The starting design is a nanobody that sits against a largely helical surface of the S23 ribosomal protein from candidate phyla bacteria, touching it with all three CDR loops.

Target sequence: MFDFEQFPVYQKSEHYYAQALKILSNPKIDKNLKDQLKRASLSIVLNIAEGAGKYAKNDKKNFYVISKGSVNECVAILRILKIEGLIAEESFKVCYDLLLEIAKMLSGLINSMIQGDNRK

Starting nanobody: QVQLVEYGGGSVQAGGYLRLSCVASGSTIRLDWMGWYRQAPGKERELVASIFDGGTKVYADSVKGRFTISRDNAKNTVYLQMNSLKPEDTAVYYCAAVSLEGPLKSYWGQGTQVTVSS

Predicted starting complex, target first:
């Protein structure tokens, strides 16, 4: 087992991705929105994994920043789907809560690397 | 190389309190994340509380307001103050840590039993 697979934020991002797949199974959702949500959701997972493998803290930080941006993108798309009446309130809340926790963890990682790299 | 050892587990009555500690030894490596997991019999392991090197904290909803995580970076020690304990808090509590110096490395303690009786 790779060490990054045991990292809590990675595990949470996979859990979110599994929930997002359930939403993506709805045939009424616009194909372009499905594609965007899938790409953004996968981007969260892959950038955490890639950052875990980097040696330099700035390189790691860059990937975690991209992952956090993808969290925001997922939230925005999910809110649009809710406005369009295409996801149940319960499904939205499950995904939203997971994304919020992922964002908090990513912010903690990013801040840790700023403190280690940059002292003012 | 890095070893994590938990202390402070035991049995208490409901409404009581416990303070867990976890000491990291065996290296000077920086532990960028430390946290506590728990696992009750027949249940999946769950993240209880997290603390990053910079002080950011994240808690599970089930323990928010009752548990407090803190760390002493100079001692490579993380603490979990558990107040207002409930029987459903009964579990083995595991300390975990992550180093981000180079490729990510993760470390786990052996676990300490916490039992809360009615």
């Amino acid at each position: 087992m790779f060490d990054f697979e045991q990292f809590p934020v990675y595990q949470k991002s996979e859990h979110y991705y599994a929930q997002a797949l359930k939403i993506l199974s709805n045939p009424k959702i616009d194909k372009n929105l499905k594609d965007q949500l899938k790409r953004a959701s996968l981007s969260i997972v892959l950038n955490i994994a890639e950052g875990a493998g980097k040696y330099a803290k700035n390189d790691k930080k860059n990937f975690y920043v991209i992952s956090k941006g993808s969290v925001n993108e997922c939230v925005a798309i999910l809110r649009i789907l809710k406005i369009e009446g295409l996801i149940a309130e319960e499904s939205f809340k499950v995904c939203y809560d997971l994304l919020l926790e992922i964002a908090k963890m990513l912010s903690g990682l990013i801040n840790s690397m700023i403190q280690g790299d940059n002292r003012k | 190389q890095v070893q994590l050892v938990e202390y402070g587990g035991g049995s208490v009555q409901a409404g009581g309190y416990l303070r867990l500690s976890c000491v990291a030894s065996g290296s000077t490596i920086r532990l960028d994340w430390m946290g506590w997991y728990r696992q009750a019999p027949g249940k999946e392991r769950e993240l209880v509380a997290s603390i990053f090197d910079g002080g950011t904290k994240v808690y599970a909803d089930s323990v928010k307001g009752r548990f407090t995580i803190s760390r002493d970076n100079a001692k490579n020690t993380v603490y979990l103050q558990m107040n207002s304990l409930k029987p459903e808090d009964t579990a083995v509590y595991y300390c975990a840590a992550v180093s981000l110096e180079g490729p990510l490395k993760s470390y786990w303690g052996q676990g300490t039993q916490v039992t809360v009786s009615s």

Residues are numbered sequentially along each chain, not by an antibody scheme. All structures and binding outcomes here are computed, and none has been tested by experiment.

In CDR3, Val98 and Leu104 rest on target Phe7, Leu100 lies against target Lys60 and Met113, and Pro103 meets target Tyr55. CDR2 lays Phe52 across target Met105, Gly108 and Leu109. In CDR1, Trp33 covers target Pro8 and Arg30 hydrogen-bonds to target Ser112.

The first candidate, L100G, is predicted to be neutral for binding relative to the starting design. Glycine removes the side chain that lies against target Lys60 and Met113, suggesting that this packing adds little here, although the new pose is uncertain. Leucine stays.

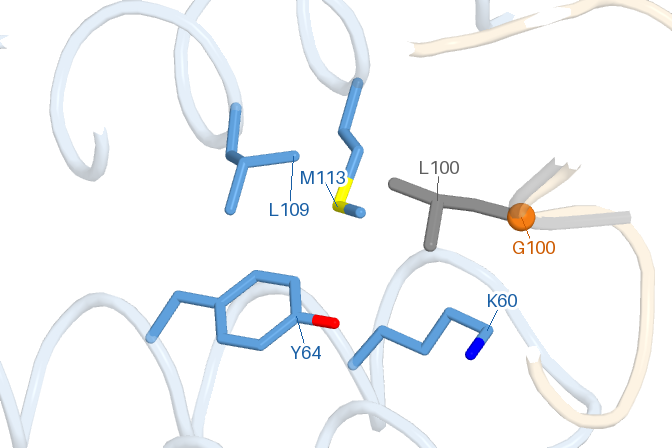
L100G beside target Lys60, Tyr64, Leu109 and Met113, with old side chains in gray, new ones in orange and target residues in blue. Throughout, dashed lines are the polar contacts of just the one model drawn; the text counts only contacts that most of the models share.

The bottom line on T56S, G102L and S106G together is poorer predicted binding. Beforehand, binder Thr56 touches target Gly108, the backbone of binder Gly102 hydrogen-bonds to target Lys60, and binder Ser106 hydrogen-bonds to target Asp3. The candidate cannot be placed reliably, and no single replacement can be blamed.

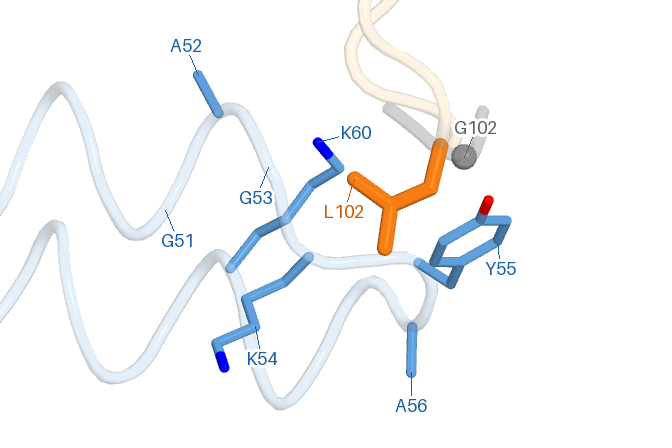
G102L laid onto the earlier design's pose, near target Gly51 through Ala56 and Lys60.

We flag L104E as probably looser, by prediction, than the starting design. Binder Leu104 nestles against target Asp3, Phe7 and Ala52, and its backbone hydrogen-bonds to that of Ala52. Glutamate has no dependable pose, but a negative charge would plausibly be unwelcome between an aromatic ring and another acid.

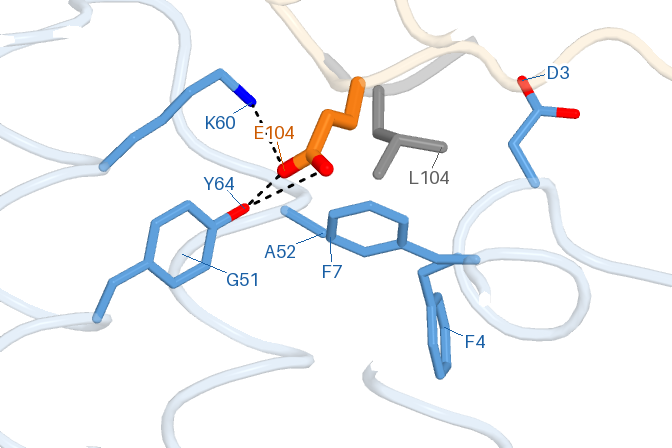
L104E among target Asp3, Phe4, Phe7 and Ala52.

What K105R does to predicted binding is essentially nothing. Binder Lys105 only grazes target Asp3 in this design, and arginine, whose placement is unresolved, preserves the positive charge. Lysine is retained.

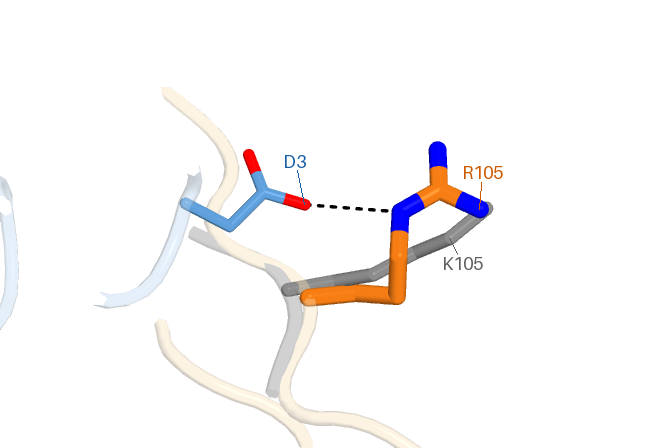
K105R next to target Asp3.

R30E is expected to be neutral for binding. Binder Arg30 hydrogen-bonds to target Ser112 but sits near the like charge of target Lys57, whereas glutamate makes no lasting contact. Lost hydrogen bonding and relieved repulsion may cancel, and the starting design stands.

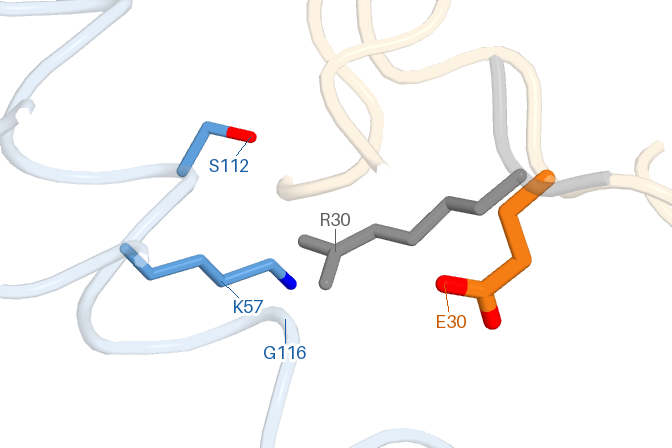
R30E with target Lys57, Ser112 and Gly116.

For L100H, the bottom line is improved predicted binding. Histidine keeps leucine's contacts with target Lys60 and Met113, reaches target Phe7 and Tyr64, and hydrogen-bonds to that tyrosine. A compact polar ring seems to suit this partly aromatic site. Elsewhere, binder Asp32 gains a salt bridge to target Lys57, binder Leu47 meets target Pro8, and binder Asp53 hydrogen-bonds to target Ser112, so the benefit may not be wholly local. This becomes the best design so far.

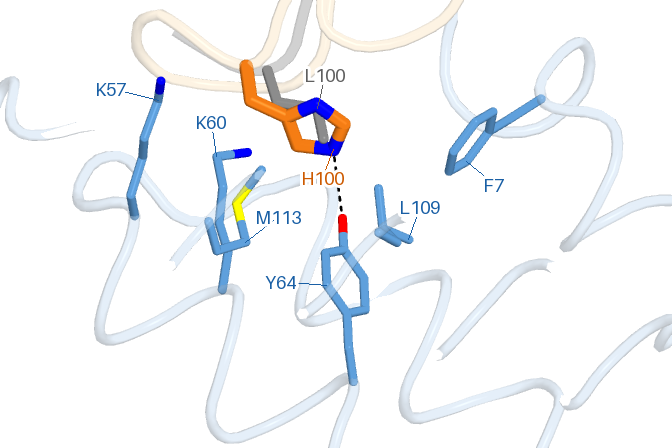
L100H among target Phe7, Lys60, Tyr64 and Met113.

K57T is flagged as probably indistinguishable from the best design so far in computed binding. Neither lysine nor threonine at this CDR2 position holds a contact with the target, which fits the result. The replacement is not kept.

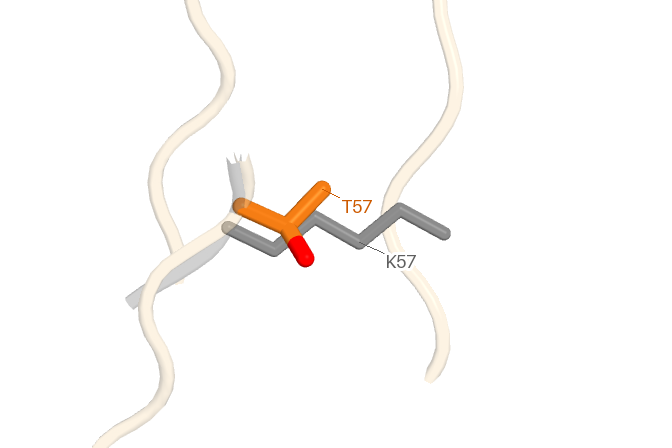
K57T on the binder, with no target residue close enough to be drawn.

What K105H does to predicted binding is reduce it. In the current design, binder Lys105 forms a salt bridge with target Asp3, which a mostly uncharged histidine would be unlikely to maintain. Without a trustworthy pose, however, we cannot tell whether the cost comes from losing the bridge or from accommodating the ring.

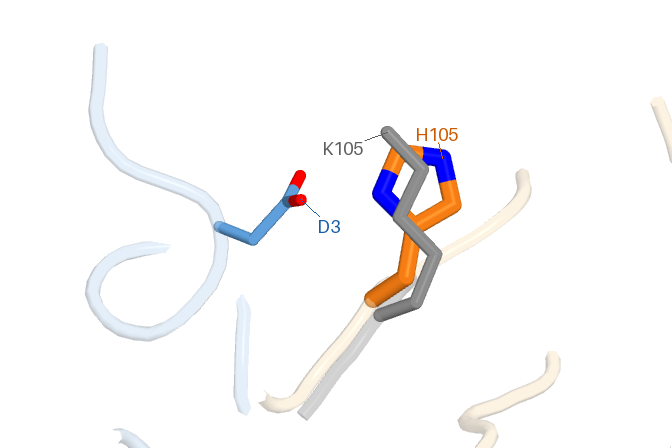
K105H next to target Asp3.

E101D is likely neutral for binding, according to the prediction. The shorter acid loses the salt bridge from binder Glu101 to target Lys57. Meanwhile binder Val58 gains packing against target Lys104, and binder Asp61 and Lys64 approach like charges at target Asp97 and Lys104, respectively. These mixed changes do not clearly explain the tie, and glutamate stays.

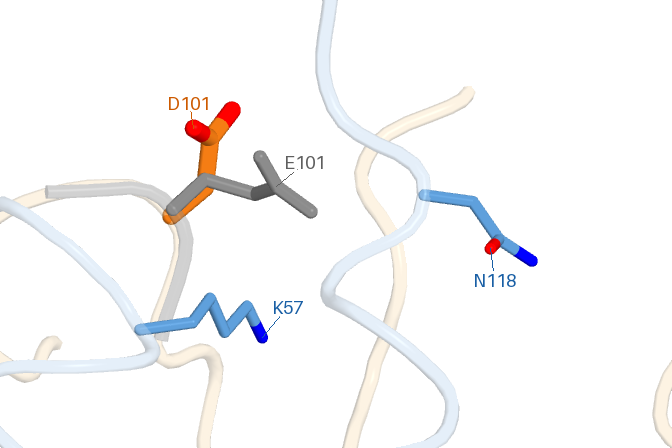
E101D with target Lys57 and Asn118.

The verdict on S106D is far poorer predicted binding. Binder Ser106 hydrogen-bonds to target Asp3 and Gln6, and its backbone also bonds to Asp3. No reliable pose emerges for aspartate, but repulsion between neighboring carboxylates is a reasonable explanation.

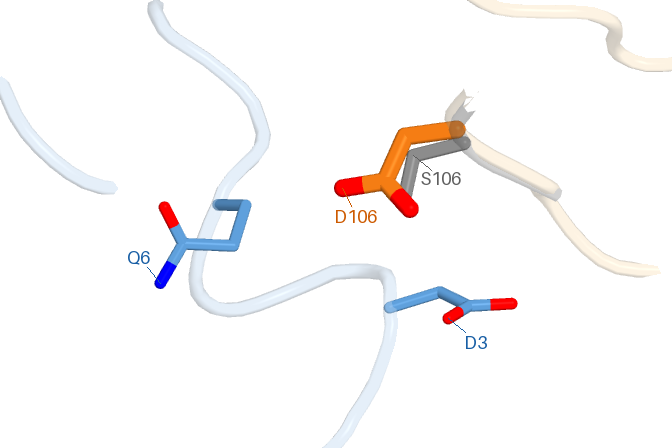
S106D beside target Asp3 and Gln6.

We flag S106T as probably looser in the model than the best design so far. Threonine still hydrogen-bonds to target Asp3 but now only leans on target Gln6. Binder Leu47 shifts from target Pro8 to Met105, and binder Val58 leaves target Glu101 and Met105. Branching so near the backbone may nudge the nanobody into a less favorable seat.

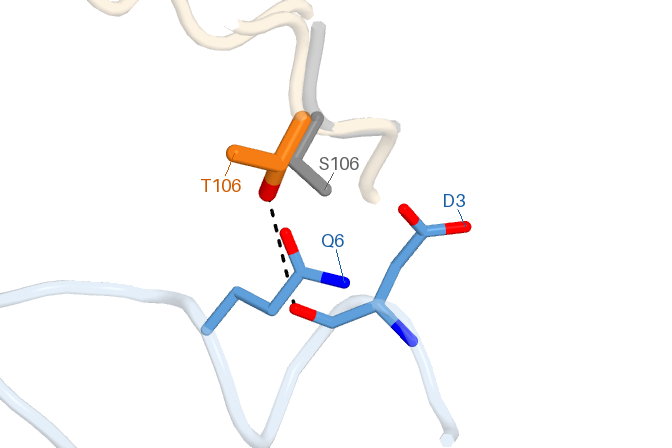
S106T beside target Asp3 and Gln6.

What L104Y does to predicted binding is reduce it sharply. Tyrosine may be too large for the space that leucine fills among target Asp3, Phe7 and Ala52, and could disturb the backbone hydrogen bond to Ala52. Its pose is unsettled, but this result and the glutamate one together suggest a site selective for both shape and nonpolar character.

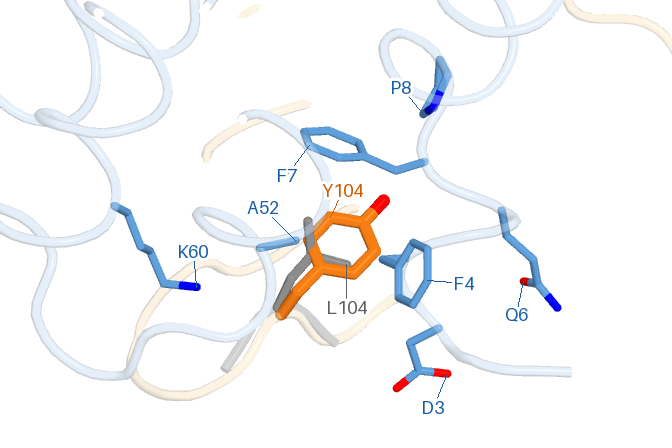
L104Y among target Asp3, Phe4, Phe7 and Ala52.

T28N, D32N and K105S together are predicted to be beneficial for binding. Binder Asn28 hydrogen-bonds to target Arg119, where threonine had no stable partner. Binder Asn32 keeps the hydrogen bond to target Ser112 but gives up the salt bridge to target Lys57, and binder Ser105 merely brushes target Asp3, losing that bridge too.

Around them, binder Arg30 settles against target Asp117, and the backbones of binder Ile29 and Asp53 bond to target Arg119 and Asn118, respectively, while binder Ser106 loses its backbone bond to target Asp3. Engaging the target's C-terminal tail may outweigh the losses, though no replacement can be credited alone. All three are carried forward.

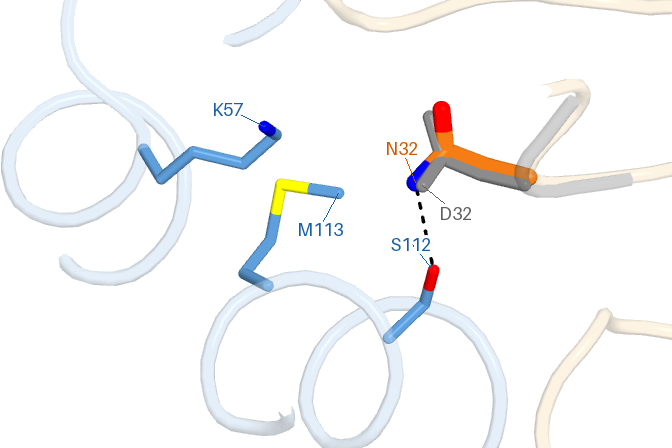
D32N with target Lys57, Ser112 and Met113.

The bottom line on G102T is much poorer predicted binding. Binder Gly102 hydrogen-bonds through its backbone to target Lys60. Glycine may allow a turn or close approach that larger residues cannot manage, which would also fit the earlier candidate containing G102L. Neither yields a structure firm enough to confirm this.

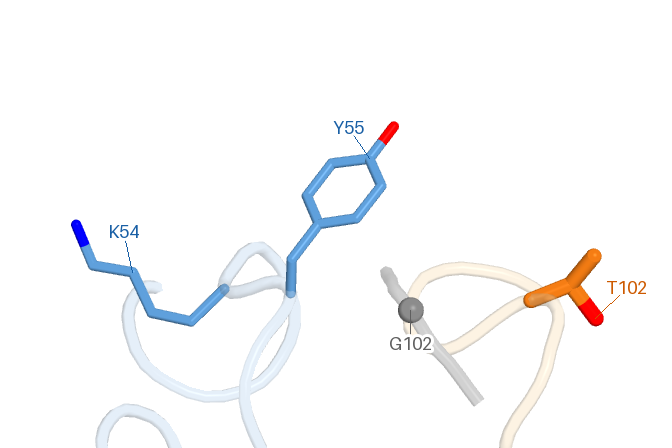
G102T laid onto the earlier design's pose, near target Lys54 and Tyr55.

H100Y is flagged as probably far looser, by prediction, than the best design so far. Binder His100 is surrounded by target Phe7, Lys60, Tyr64, Leu109 and Met113, and hydrogen-bonds to Tyr64. The longer tyrosine plausibly overfills this space, although its position cannot be established.

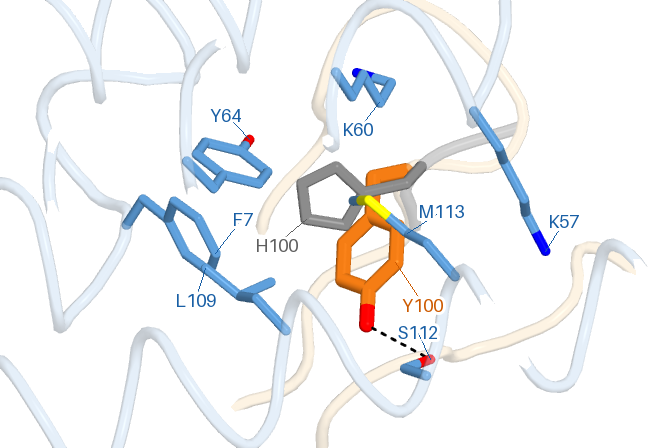
H100Y among target Phe7, Lys60, Tyr64, Leu109 and Met113.

What S106F does to predicted binding is improve it. Phenylalanine gives up serine's side-chain hydrogen bond to target Asp3, restores the backbone bond, and spreads over target Asp3, Gln6 and Phe7. A broad, uncharged ring seems to offer packing that aspartate and threonine cannot.

Binder Trp33 also reaches target Phe7, and binder Thr56 and Lys57 engage target Lys104. Hydrogen bonds are lost from binder Asn28 and Ile29 to target Arg119, and from binder Tyr37 to target Gln11. This candidate becomes the best design so far.

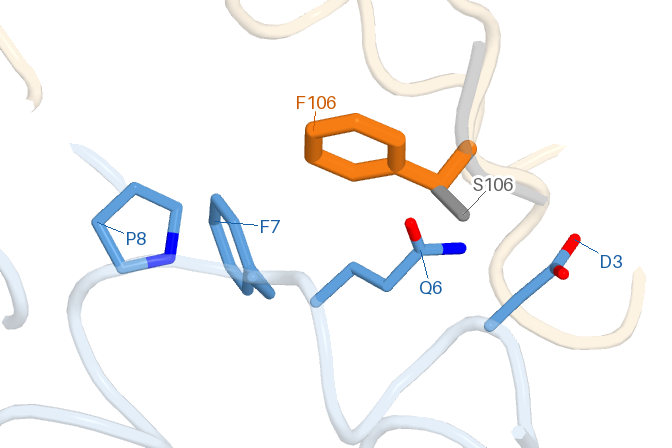
S106F beside target Asp3, Gln6, Phe7 and Pro8.

H100L, a return to the starting residue, is expected to be beneficial for binding. By now histidine has neither its hydrogen bond to target Tyr64 nor its contact with target Phe7. Leucine touches only target Lys60 and Met113, but binder Asn28 and Ile29 regain target Arg119, and binder Asn73 hydrogen-bonds to target Asn118. Binder Glu101 loses its salt bridge to target Lys57, and binder Pro103 leaves target Gly53.

Local packing does not explain the gain. The preferred residue here apparently depends on the rest of the interface, so an early choice can be worth retesting. Leucine is carried forward.

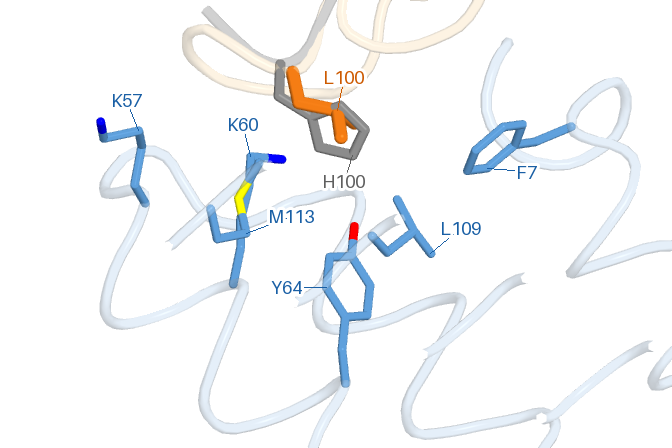
H100L among target Phe7, Lys60, Tyr64, Leu109 and Met113.

For R30K, the bottom line is that predicted binding is about unchanged. Binder Arg30 hydrogen-bonds to the backbones of target Ser112 and Gln115 and rests on target Asp117, while lysine only skims the first two. Hydrogen bonds to target Asn118 and Arg119 disappear, and binder Asp53 gains packing against target Ser112. Less repulsion from target Lys57 may offset the losses. Arginine stays.

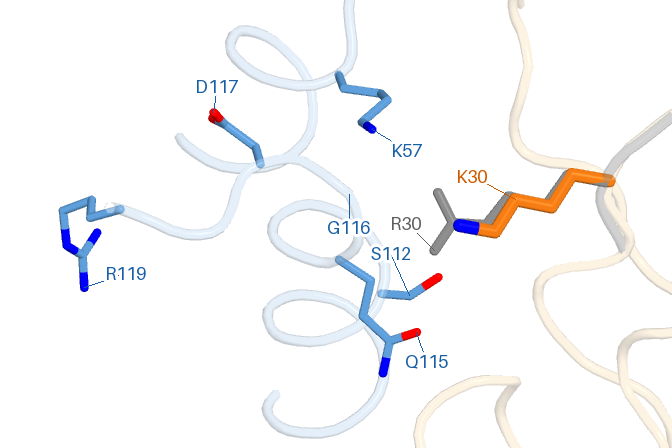
R30K with target Lys57, Ser112, Gln115, Asp117 and Arg119.

The best design overall carries T28N, D32N, K105S and S106F, with leucine restored at position 100. It is predicted to bind far better than the starting design, and its interface is modeled with confidence.

Final nanobody: QVQLVEYGGGSVQAGGYLRLSCVASGSNIRLNWMGWYRQAPGKERELVASIFDGGTKVYADSVKGRFTISRDNAKNTVYLQMNSLKPEDTAVYYCAAVSLEGPLSFYWGQGTQVTVSS

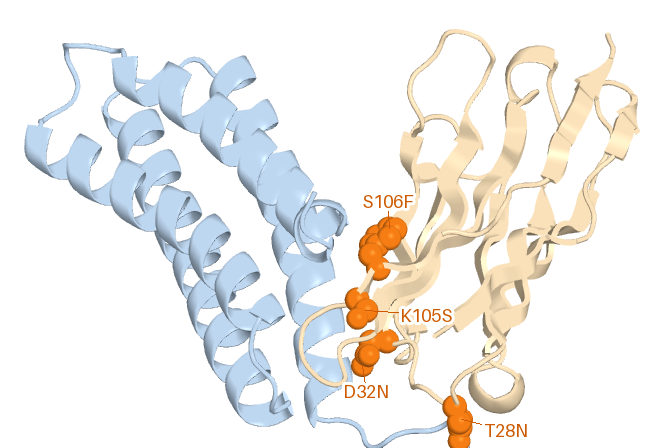
The whole final complex, with the target in pale blue, the binder in pale orange and the side chains that differ from the start as orange spheres.

Against this target, the predictions favor nonpolar packing around target Phe7 and Pro8, supplied by binder Trp33, Leu47, Val98, Leu104 and Phe106. Among the residues tried, CDR3 does best with glycine at 102, leucine at 104 and phenylalanine at 106, each also making a backbone hydrogen bond. Binder position 100 suits a medium-sized side chain, histidine in the starting context and leucine in the final one. Binder Phe52 covers the target helix around Met105 and Leu109, though no replacement tests it.

Toward target Ser112 and the C-terminal tail, the predictions favor hydrogen-bonding partners such as binder Asn28, Asn32, Asp53 and Asn73, while salt bridges to target Asp3 and Lys57 appear dispensable. On the binder, they argue against an acid at 104 or 106, tyrosine at 100 or 104, threonine at 102 or 106, and histidine at 105.